Engineer: What is the target?

Analyst: A DUF4325 domain-containing protein from Bacillaceae, possibly just one domain of it. The site combines a loop with neighbouring helices, offering hydrophobic, polar and charged groups.

Engineer: The target sequence is MRAPMAQWGTALTERDLGREIRTHFLDSLSLDNTIVVDFANVEMINSSFADELFAKLIAEVGASKVRAKVKLVNTSPVIKIIINEAIFTRSKMPAK

The starting binder, a nanobody numbered sequentially along its chain, is QVQLVESGGGLVQAGGSLRLSCAASGYTGSIFIVGWFRQAPGKEREGVAAMDLRRGETLYADSVKGRFTISRDKGKNTVYLQMDSLKPEDTATYYCAAYYAVPGGNSAVQWGQGTQVTVSS

This is the structural model for those sequences.
């Protein structure tokens, strides 16, 4: 599966959008597919979008599967740091 | 709310240097990531450099690695972009963006108004 993120805009900042895309990624992963997430022409994301799409994906299917099956390409430095921060922040959340 | 003011832009000869500043005010204690972006006429805005203020990680676009350095002044709520070995293709409006925590585990982003950098041959 290839996901050109710019099909949803140059700035991706909405939790509902992140959740919707995560549903598509979950469906693709259930079929044992690799996902190429393409950030070409995406200027910006925020932490809420990154948490909904990536951090919650890891929480649901596990880091090993995401690392093996989900590939990010054409990420800007800010986009990559935001994704890394969102993953780190959710990994530190207590169960309560 | 966070307010951002960029400064340090201007006209410089190719091979020269500039240092951009992004000064933050307001609820600055919740800022956890700062990024630098640029937009040249007729082009999309692109990310140039970013710093995670909590973890200390820095990342750069390939086009500026080795020439640009992002740094911070811990005491002044200011992030810098040192731009060395400037080329005409670095000509753009440069923006900073700050990512800050808001209640409920969410985050928000604030943009500066931009500062012009012009590199002449």
């Amino acid at each position: 599966m290839r996901a050109p993120m710019a099909q949803w805009g140059t700035a991706l900042t909405e939790r509902d959008l992140g959740r919707e895309i995560r549903t598509h990624f979950l469906d693709s992963l259930s079929l044992d597919n690799t996902i190429v997430v393409d950030f070409a022409n995406v200027e910006m994301i925020n932490s809420s979008f990154a948490d909904e799409l990536f951090a919650k994906l890891i929480a649901e299917v596990g880091a090993s599967k995401v690392r093996a099956k989900v590939k990010l390409v054409n990420t800007s430095p800010v986009i990559k740091i935001i994704i890394n921060e969102a993953i780190f922040t959710r990994s530190k959340m207590p169960a309560k | 709310q966070v307010q951002l003011v960029e400064s340090g832009g201007g006209l410089v000869q190719a091979g020269g240097s500039l240092r951009l500043s992004c000064a933050a005010s307001g609820y600055t204690g919740s800022i956890f990531i700062v990024g630098w972006f640029r937009q040249a006429p007729g082009k999309e805005r692109e990310g140039v450099a970013a710093m995670d203020l909590r973890r200390g990680e820095t990342l750069y676009a390939d086009s500026v690695k080795g020439r640009f350095t992002i740094s911070r002044d811990k005491g002044k709520n200011t992030v810098y972009l040192q731009m060395d070995s400037l080329k005409p293709e670095d000509t753009a409006t440069y923006y900073c963006a700050a990512y800050y925590a808001v209640p409920g585990g969410n985050s928000a982003v604030q943009w500066g108004q931009g500062t012009q950098v012009t590199v002449s041959s």

Analyst: All structures and binding outcomes here are predictions from modelled interfaces, not measurements. The starting design, our first lead, has no reliable pose on the target.

Engineer: The first trial makes F32Y in CDR1, with R54Y and L59R in CDR2. Is complex formation favoured or disfavoured?

Analyst: Disfavoured, in the prediction. Neither version settles into a dependable pose, so contacts cannot explain why.

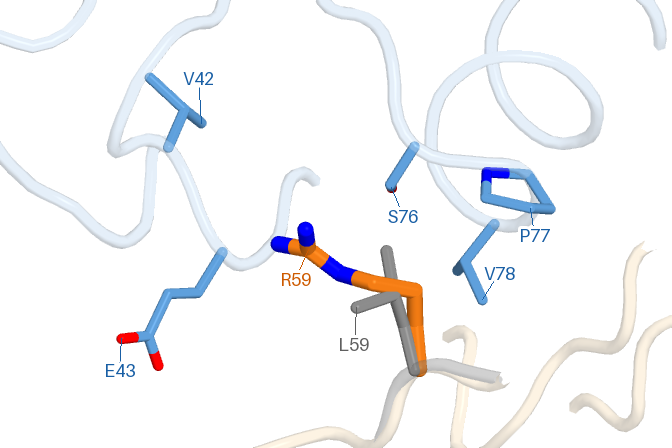
L59R near target Glu43, Pro77 and Val78, with the old binder laid onto the new pose; close-ups show old side chains gray, new ones orange and target residues blue. Only one of the repeated predictions is pictured each time, with dashes for its possible hydrogen bonds; only those that persist from model to model count as bonds in the text.

Engineer: Does G35L in CDR1 with Y99V in CDR3 gain or lose affinity?

Analyst: It loses predicted affinity. The placement is still uncertain and neither change can be blamed alone. The starting design stays.

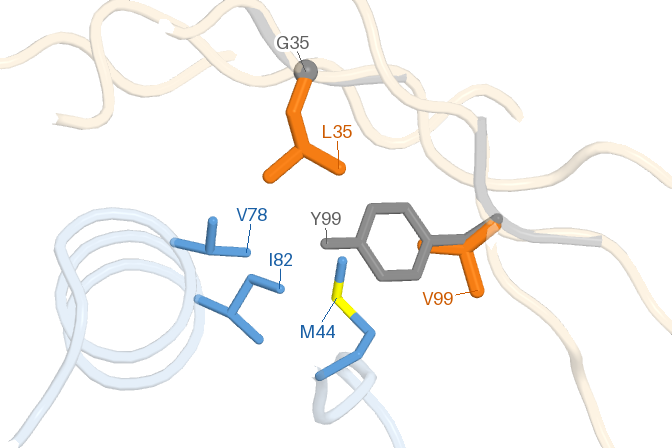
Y99V and G35L near target Met44, Val78 and Ile82, with the old binder laid onto the new pose.

Engineer: How do D52S and T58D, both in CDR2, alter binding?

Analyst: They greatly boost predicted binding, and a credible pose appears. Binder Ser52 packs against target Ile81 and hydrogen-bonds to target Glu85, while binder Asp58 makes no lasting contact. Removing a negative charge beside that glutamate plausibly helps, though this trial cannot separate the changes. Both enter the current lead.

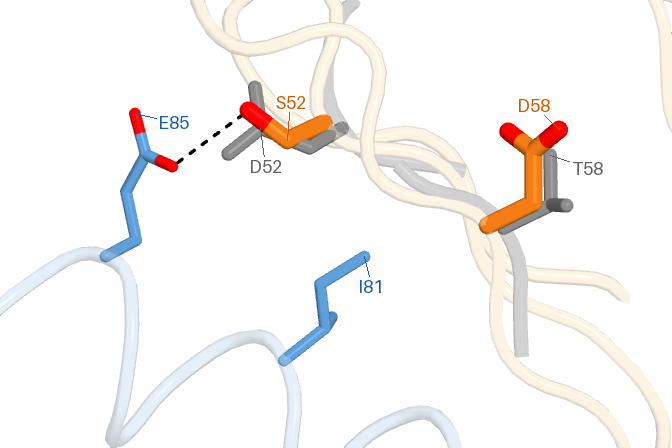
D52S and T58D with target Ile81 and Glu85.

Engineer: Consider I33V in CDR1, L59G in CDR2 and Y99V in CDR3. Do they raise, lower or preserve binding?

Analyst: They raise it substantially in the model, and all are carried forward. Binder Val33 keeps isoleucine's contacts with target Ile81, Ile82 and Glu85. Binder Gly59 largely gives up leucine's packing on target Pro77, Lys80 and Ile81. Binder Val99 drops tyrosine's hydrogen bond to the target Ile45 backbone and its contact with Val78, resting against Asn46 and Ile82.

Elsewhere, binder Phe37 reaches target Glu43 and Met44, and the binder Gly105 backbone bonds to target Arg15. Smaller side chains may let the nanobody seat better, but the credit belongs to the group.

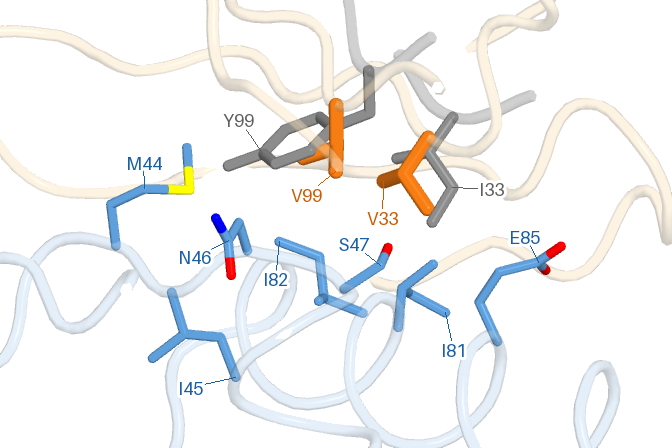
Y99V and I33V with target Asn46, Ile81, Ile82 and Glu85.

Engineer: Will A50W, S52R and R55M in CDR2 let the binder engage more strongly?

Analyst: No, far less strongly by prediction, and no trustworthy pose remains. In the current lead, binder Ala50 sits against target Val78 and Ile81, Ser52 bonds to target Glu85, and Arg55 forms a salt bridge with that same glutamate. Crowding and loss of the bridge are both plausible causes.

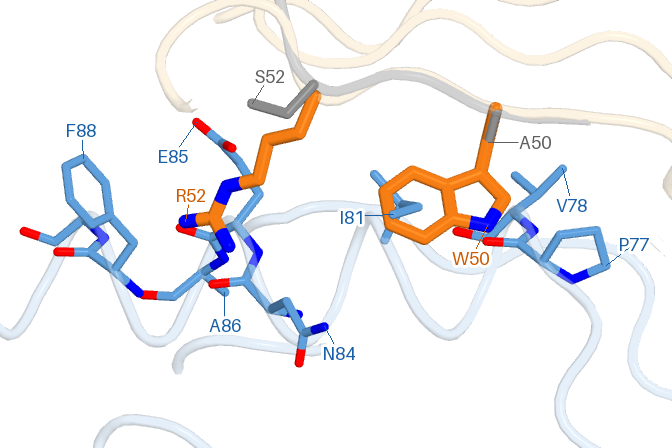
A50W and S52R near target Val78, Ile81 and Glu85, with the variant laid onto the earlier pose.

Engineer: Is the complex favoured by V99D alone?

Analyst: Favoured, as computed, so it joins the current lead. Binder Asp99 retains valine's packing on target Asn46 and Ile82 and adds hydrogen bonds to both the side chain and backbone of target Ser47. That serine begins a helix, where exposed backbone NH groups typically suit a carboxylate. This probably outweighs binder Phe37 losing touch with target Glu43 and Met44.

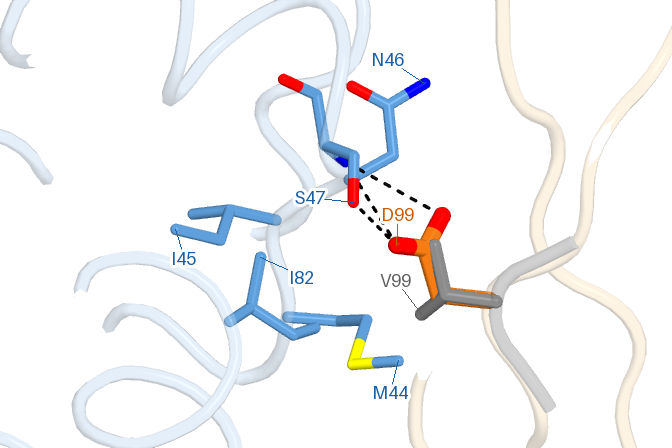
V99D with target Asn46, Ser47 and Ile82.

Engineer: Is affinity gained or lost with S52K and R55G?

Analyst: Lost, according to the model, so neither is kept. Binder Lys52 replaces serine's hydrogen bond with a salt bridge to target Glu85. However, Gly55 forfeits arginine's own bridge and its packing on target Phe88, and binder Glu57 lets go of target Asn84. The new charge pair apparently cannot make up for these losses.

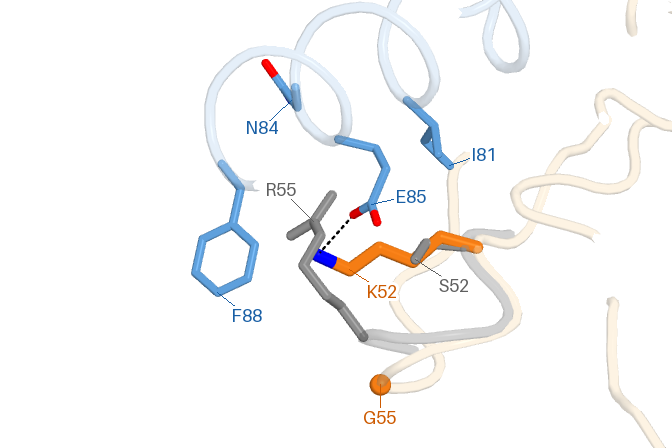
S52K and R55G with target Asn84, Glu85 and Phe88.

Engineer: What does D58I do to binding?

Analyst: It leaves predicted binding about as is, and Asp58 stays. Either binder side chain only grazes target Ile81, so the added hydrophobic surface seems to have little to cover.

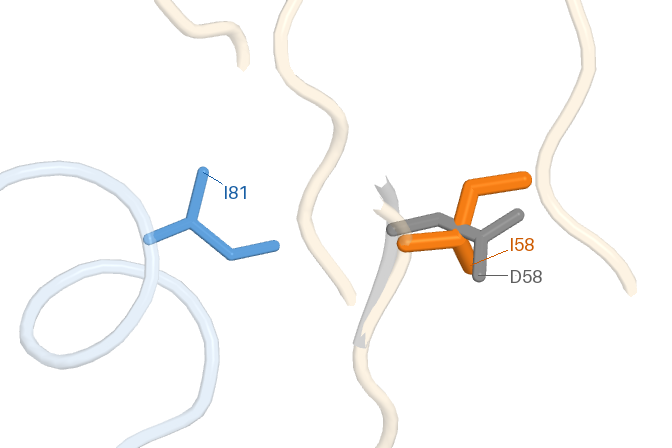
D58I beside target Ile81.

Engineer: Take D99N. Does binding rise, fall or hold?

Analyst: It is predicted to fall. Binder Asn99 still bonds to the side chain of target Ser47 but loses the backbone bond. The two residues are nearly the same size, which suggests that aspartate's charge and second accepting oxygen matter here. Asp99 stays.

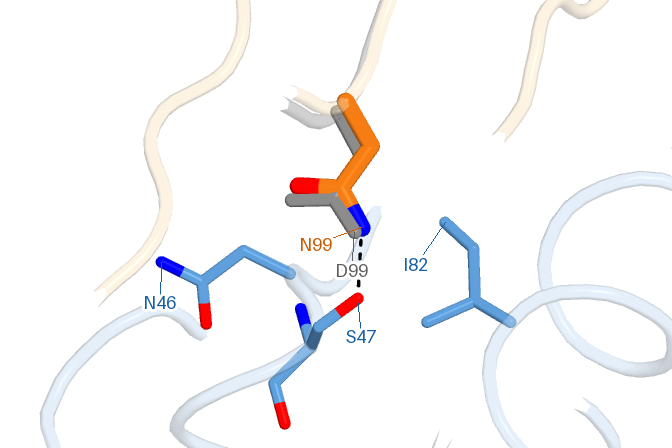
D99N with target Asn46, Ser47 and Ile82.

Engineer: Does the binder hold on more strongly with D58F and D99L?

Analyst: No, the modelled hold is much weaker. Binder Phe58, like aspartate, merely brushes target Ile81. Leu99 packs against target Asn46 and Ile82, but its side chain cannot hydrogen-bond to Ser47. Binder Gly105 and Asn106 also lose their bonds to target Arg15. Position 99 is the likelier cause, though it is not isolated.

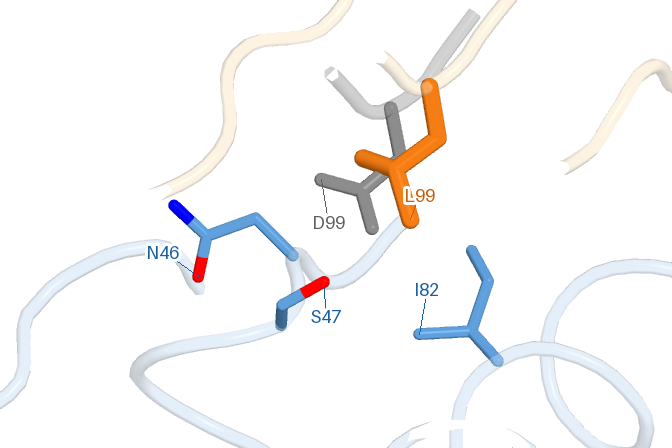
D99L with target Asn46, Ser47 and Ile82.

Engineer: Does the reversion S52D favour or disfavour the complex?

Analyst: It disfavours it in the prediction. Binder Asp52 touches target Glu85 without serine's hydrogen bond, and binder Arg55 loses its salt bridge there. Repulsion between neighbouring carboxylates is a reasonable explanation, and it supports a role for Ser52 in the earlier gain. Serine stays.

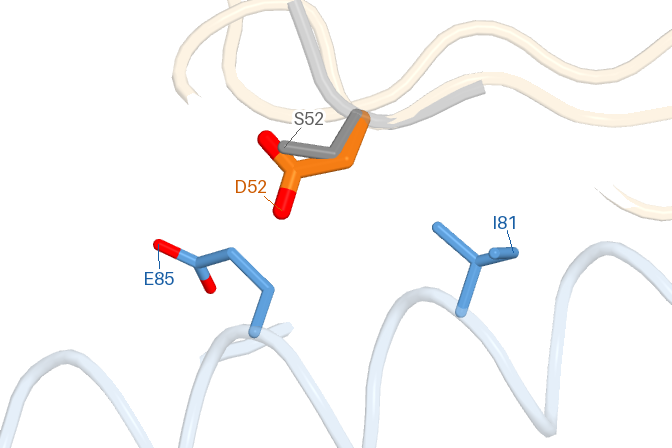
S52D with target Ile81 and Glu85.

Engineer: Do E57Q in CDR2 and D99Y gain affinity over the current lead?

Analyst: They lose a great deal of predicted affinity. Binder Glu57 packs on target Ile81 and bonds to Asn84, whereas glutamine hardly reaches either. Binder Tyr99 contacts target Met44, Val78, Ile82 and the Ile45 backbone, but abandons Ser47. Binder Ser107 also loses its backbone bonds to target Asn46 and Ser48, so the ring may be displacing CDR3.

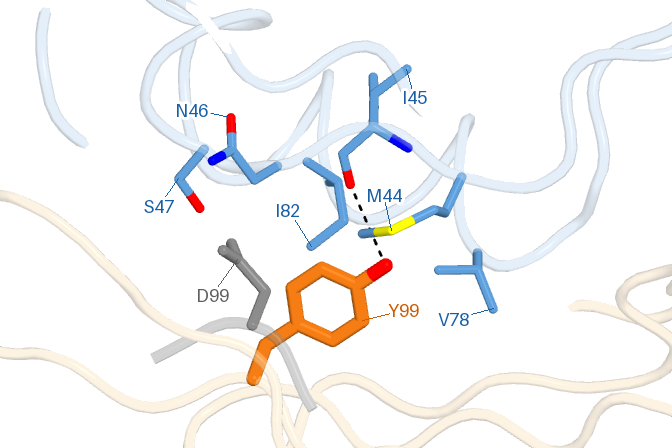
D99Y with target Met44, Ile45, Ser47, Val78 and Ile82.

Engineer: What is the effect of S52D, D58I and D99F together?

Analyst: They severely erode predicted binding, leaving no convincing pose. D58I alone is about neutral, so the likelier causes are the acid beside target Glu85 and a ring that cannot replace aspartate's bonds to target Ser47.

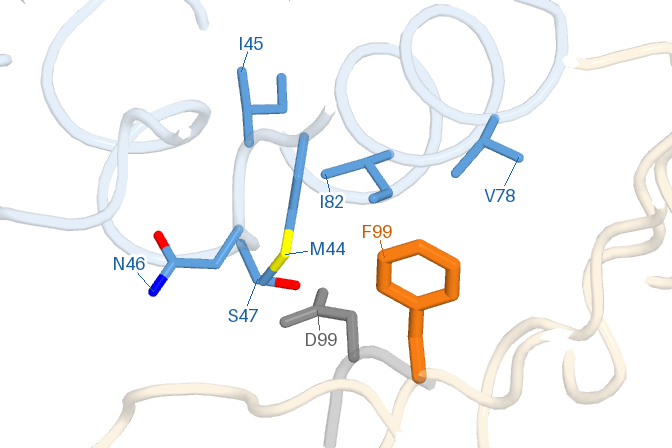
D99F with target Asn46, Ser47, Val78 and Ile82.

Engineer: Consider A97T, at the base of CDR3. Is binding raised, lowered or preserved?

Analyst: Preserved, in the model. Binder Thr97 packs against target Met44, which alanine only skims, but the extra contact brings no clear benefit. The current lead keeps Ala97.

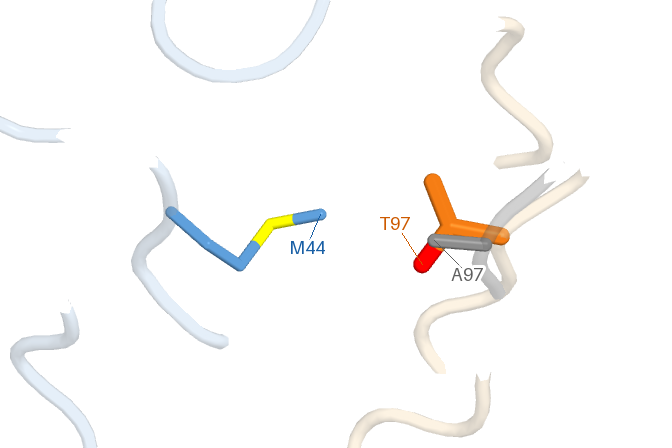
A97T beside target Met44.

Engineer: Will R55P, D58G and A97G strengthen engagement?

Analyst: No, it is expected to be far weaker. Binder Pro55 loses arginine's bridge to target Glu85 and its contact with Phe88. Gly58 remains marginal, and Gly97 slips away from target Met44. Binder Ala50 and Glu57 also stop packing on target Ile81. Proline and the glycines may disturb the loops, beyond the loss of the charge.

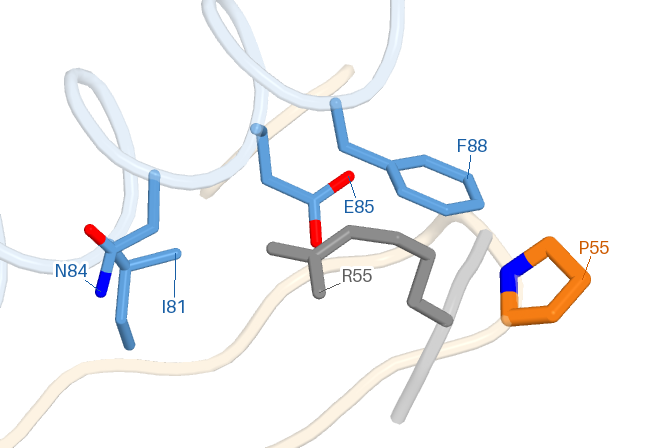
R55P with target Asn84, Glu85 and Phe88.

Engineer: Is complex formation favoured by G35P with S107F in CDR3?

Analyst: Strongly disfavoured, as modelled, and the pose shifts. Binder Ser107 ties into target Asn46, Ser47 and Ser48 through hydrogen bonds. Phe107 gives these up, bonding to target Arg15 through its backbone and lying against Ser47, Asp51, Thr89 and their neighbours. Binder position 35 makes little contact either way, while Val33 leaves target Ile81 and Ile82. A broad new contact evidently need not compensate for a disrupted fit.

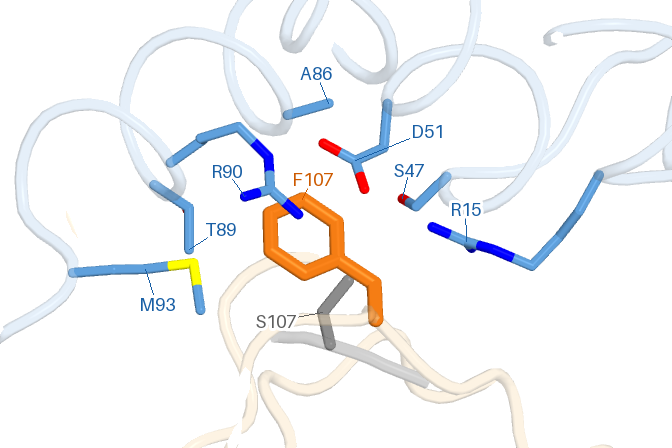
S107F with target Arg15, Ser47, Asp51 and Thr89, the old binder laid onto the new pose.

Engineer: Do D58Y, S107H and V109M gain or lose affinity?

Analyst: They lose predicted affinity. Binder His107 keeps the main-chain bonds to target Asn46 and Ser48, but lacks the bonds serine's hydroxyl makes to the Ser47 and Ser48 backbone. Binder Met109 covers target Met44 and Asn46 as valine does, and Tyr58 stays peripheral. The missing hydroxyl is the most plausible cause, though all three changes arrive together.

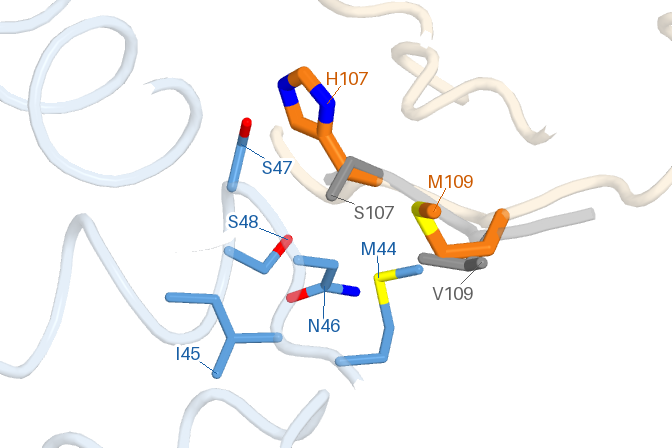
S107H and V109M with target Met44, Asn46, Ser47 and Ser48.

Engineer: How do S52W, R55E and G59W alter binding?

Analyst: They sharply erode computed binding, and the pose becomes unreliable. Binder Glu55 puts a negative charge where arginine pairs with target Glu85. The tryptophans add bulk where serine bonds to that glutamate and where glycine skirts target Pro77 and Ile81. Repulsion and crowding could both contribute.

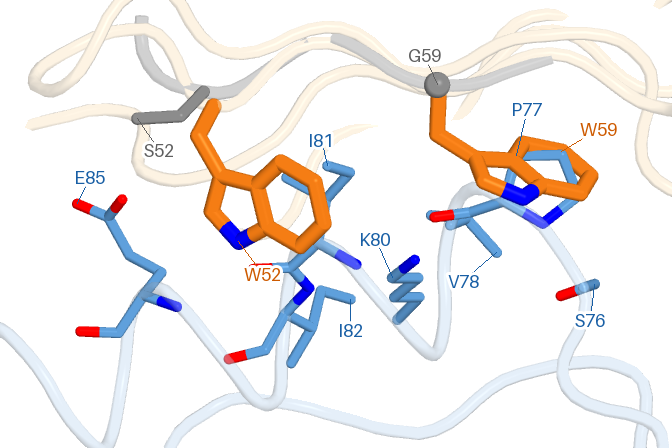
G59W and S52W near target Pro77, Ile81 and Glu85, with the variant laid onto the earlier pose.

Engineer: Which design is best overall?

Analyst: The lead established by V99D, carrying I33V, D52S, T58D, L59G and Y99D relative to the start. Its predicted binding is far better, and its modelled interface is confident.

Its sequence is QVQLVESGGGLVQAGGSLRLSCAASGYTGSIFVVGWFRQAPGKEREGVAAMSLRRGEDGYADSVKGRFTISRDKGKNTVYLQMDSLKPEDTATYYCAADYAVPGGNSAVQWGQGTQVTVSS

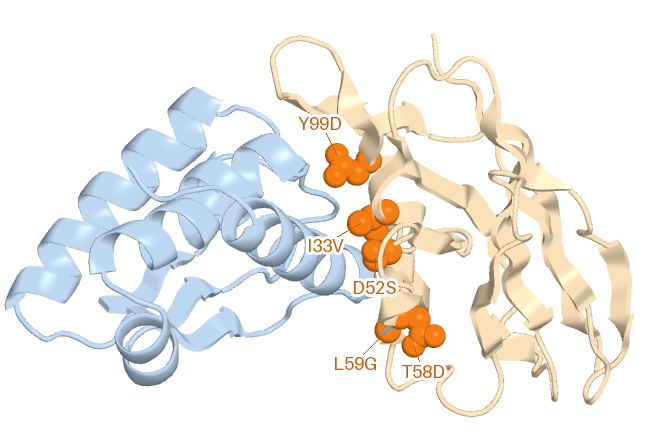
The final complex, with the target pale blue, the binder pale orange and side chains that differ from the start as orange spheres.

Engineer: What does this target want from a binder?

Analyst: The predictions favour compact hydrophobic residues, binder Val33 and Ala50, against the helical patch of target Pro77, Val78, Ile81 and Ile82. Around target Glu85 they favour a small hydrogen-bond donor, binder Ser52, with positive charge from Arg54 and Arg55. Binder Glu57 adds a bond to target Asn84.

At the helix start formed by target Ser47 and Ser48, they favour short polar side chains, binder Asp99 and Ser107. The evidence from single changes is clearest for Asp99 and Ser52. Binder Gly105 and Asn106 hold target Arg15, Val109 and Trp111 cover target Met44, and framework Arg45 pairs with target Glu43, though these roles rest mainly on modelled contacts.

Isoleucine at binder position 58 or threonine at 97 makes little difference. The predictions argue against acids facing target Glu85, against replacing binder Asp99 or Arg55, and against combinations that put bulky rings at binder positions 50, 52, 59, 99 or 107.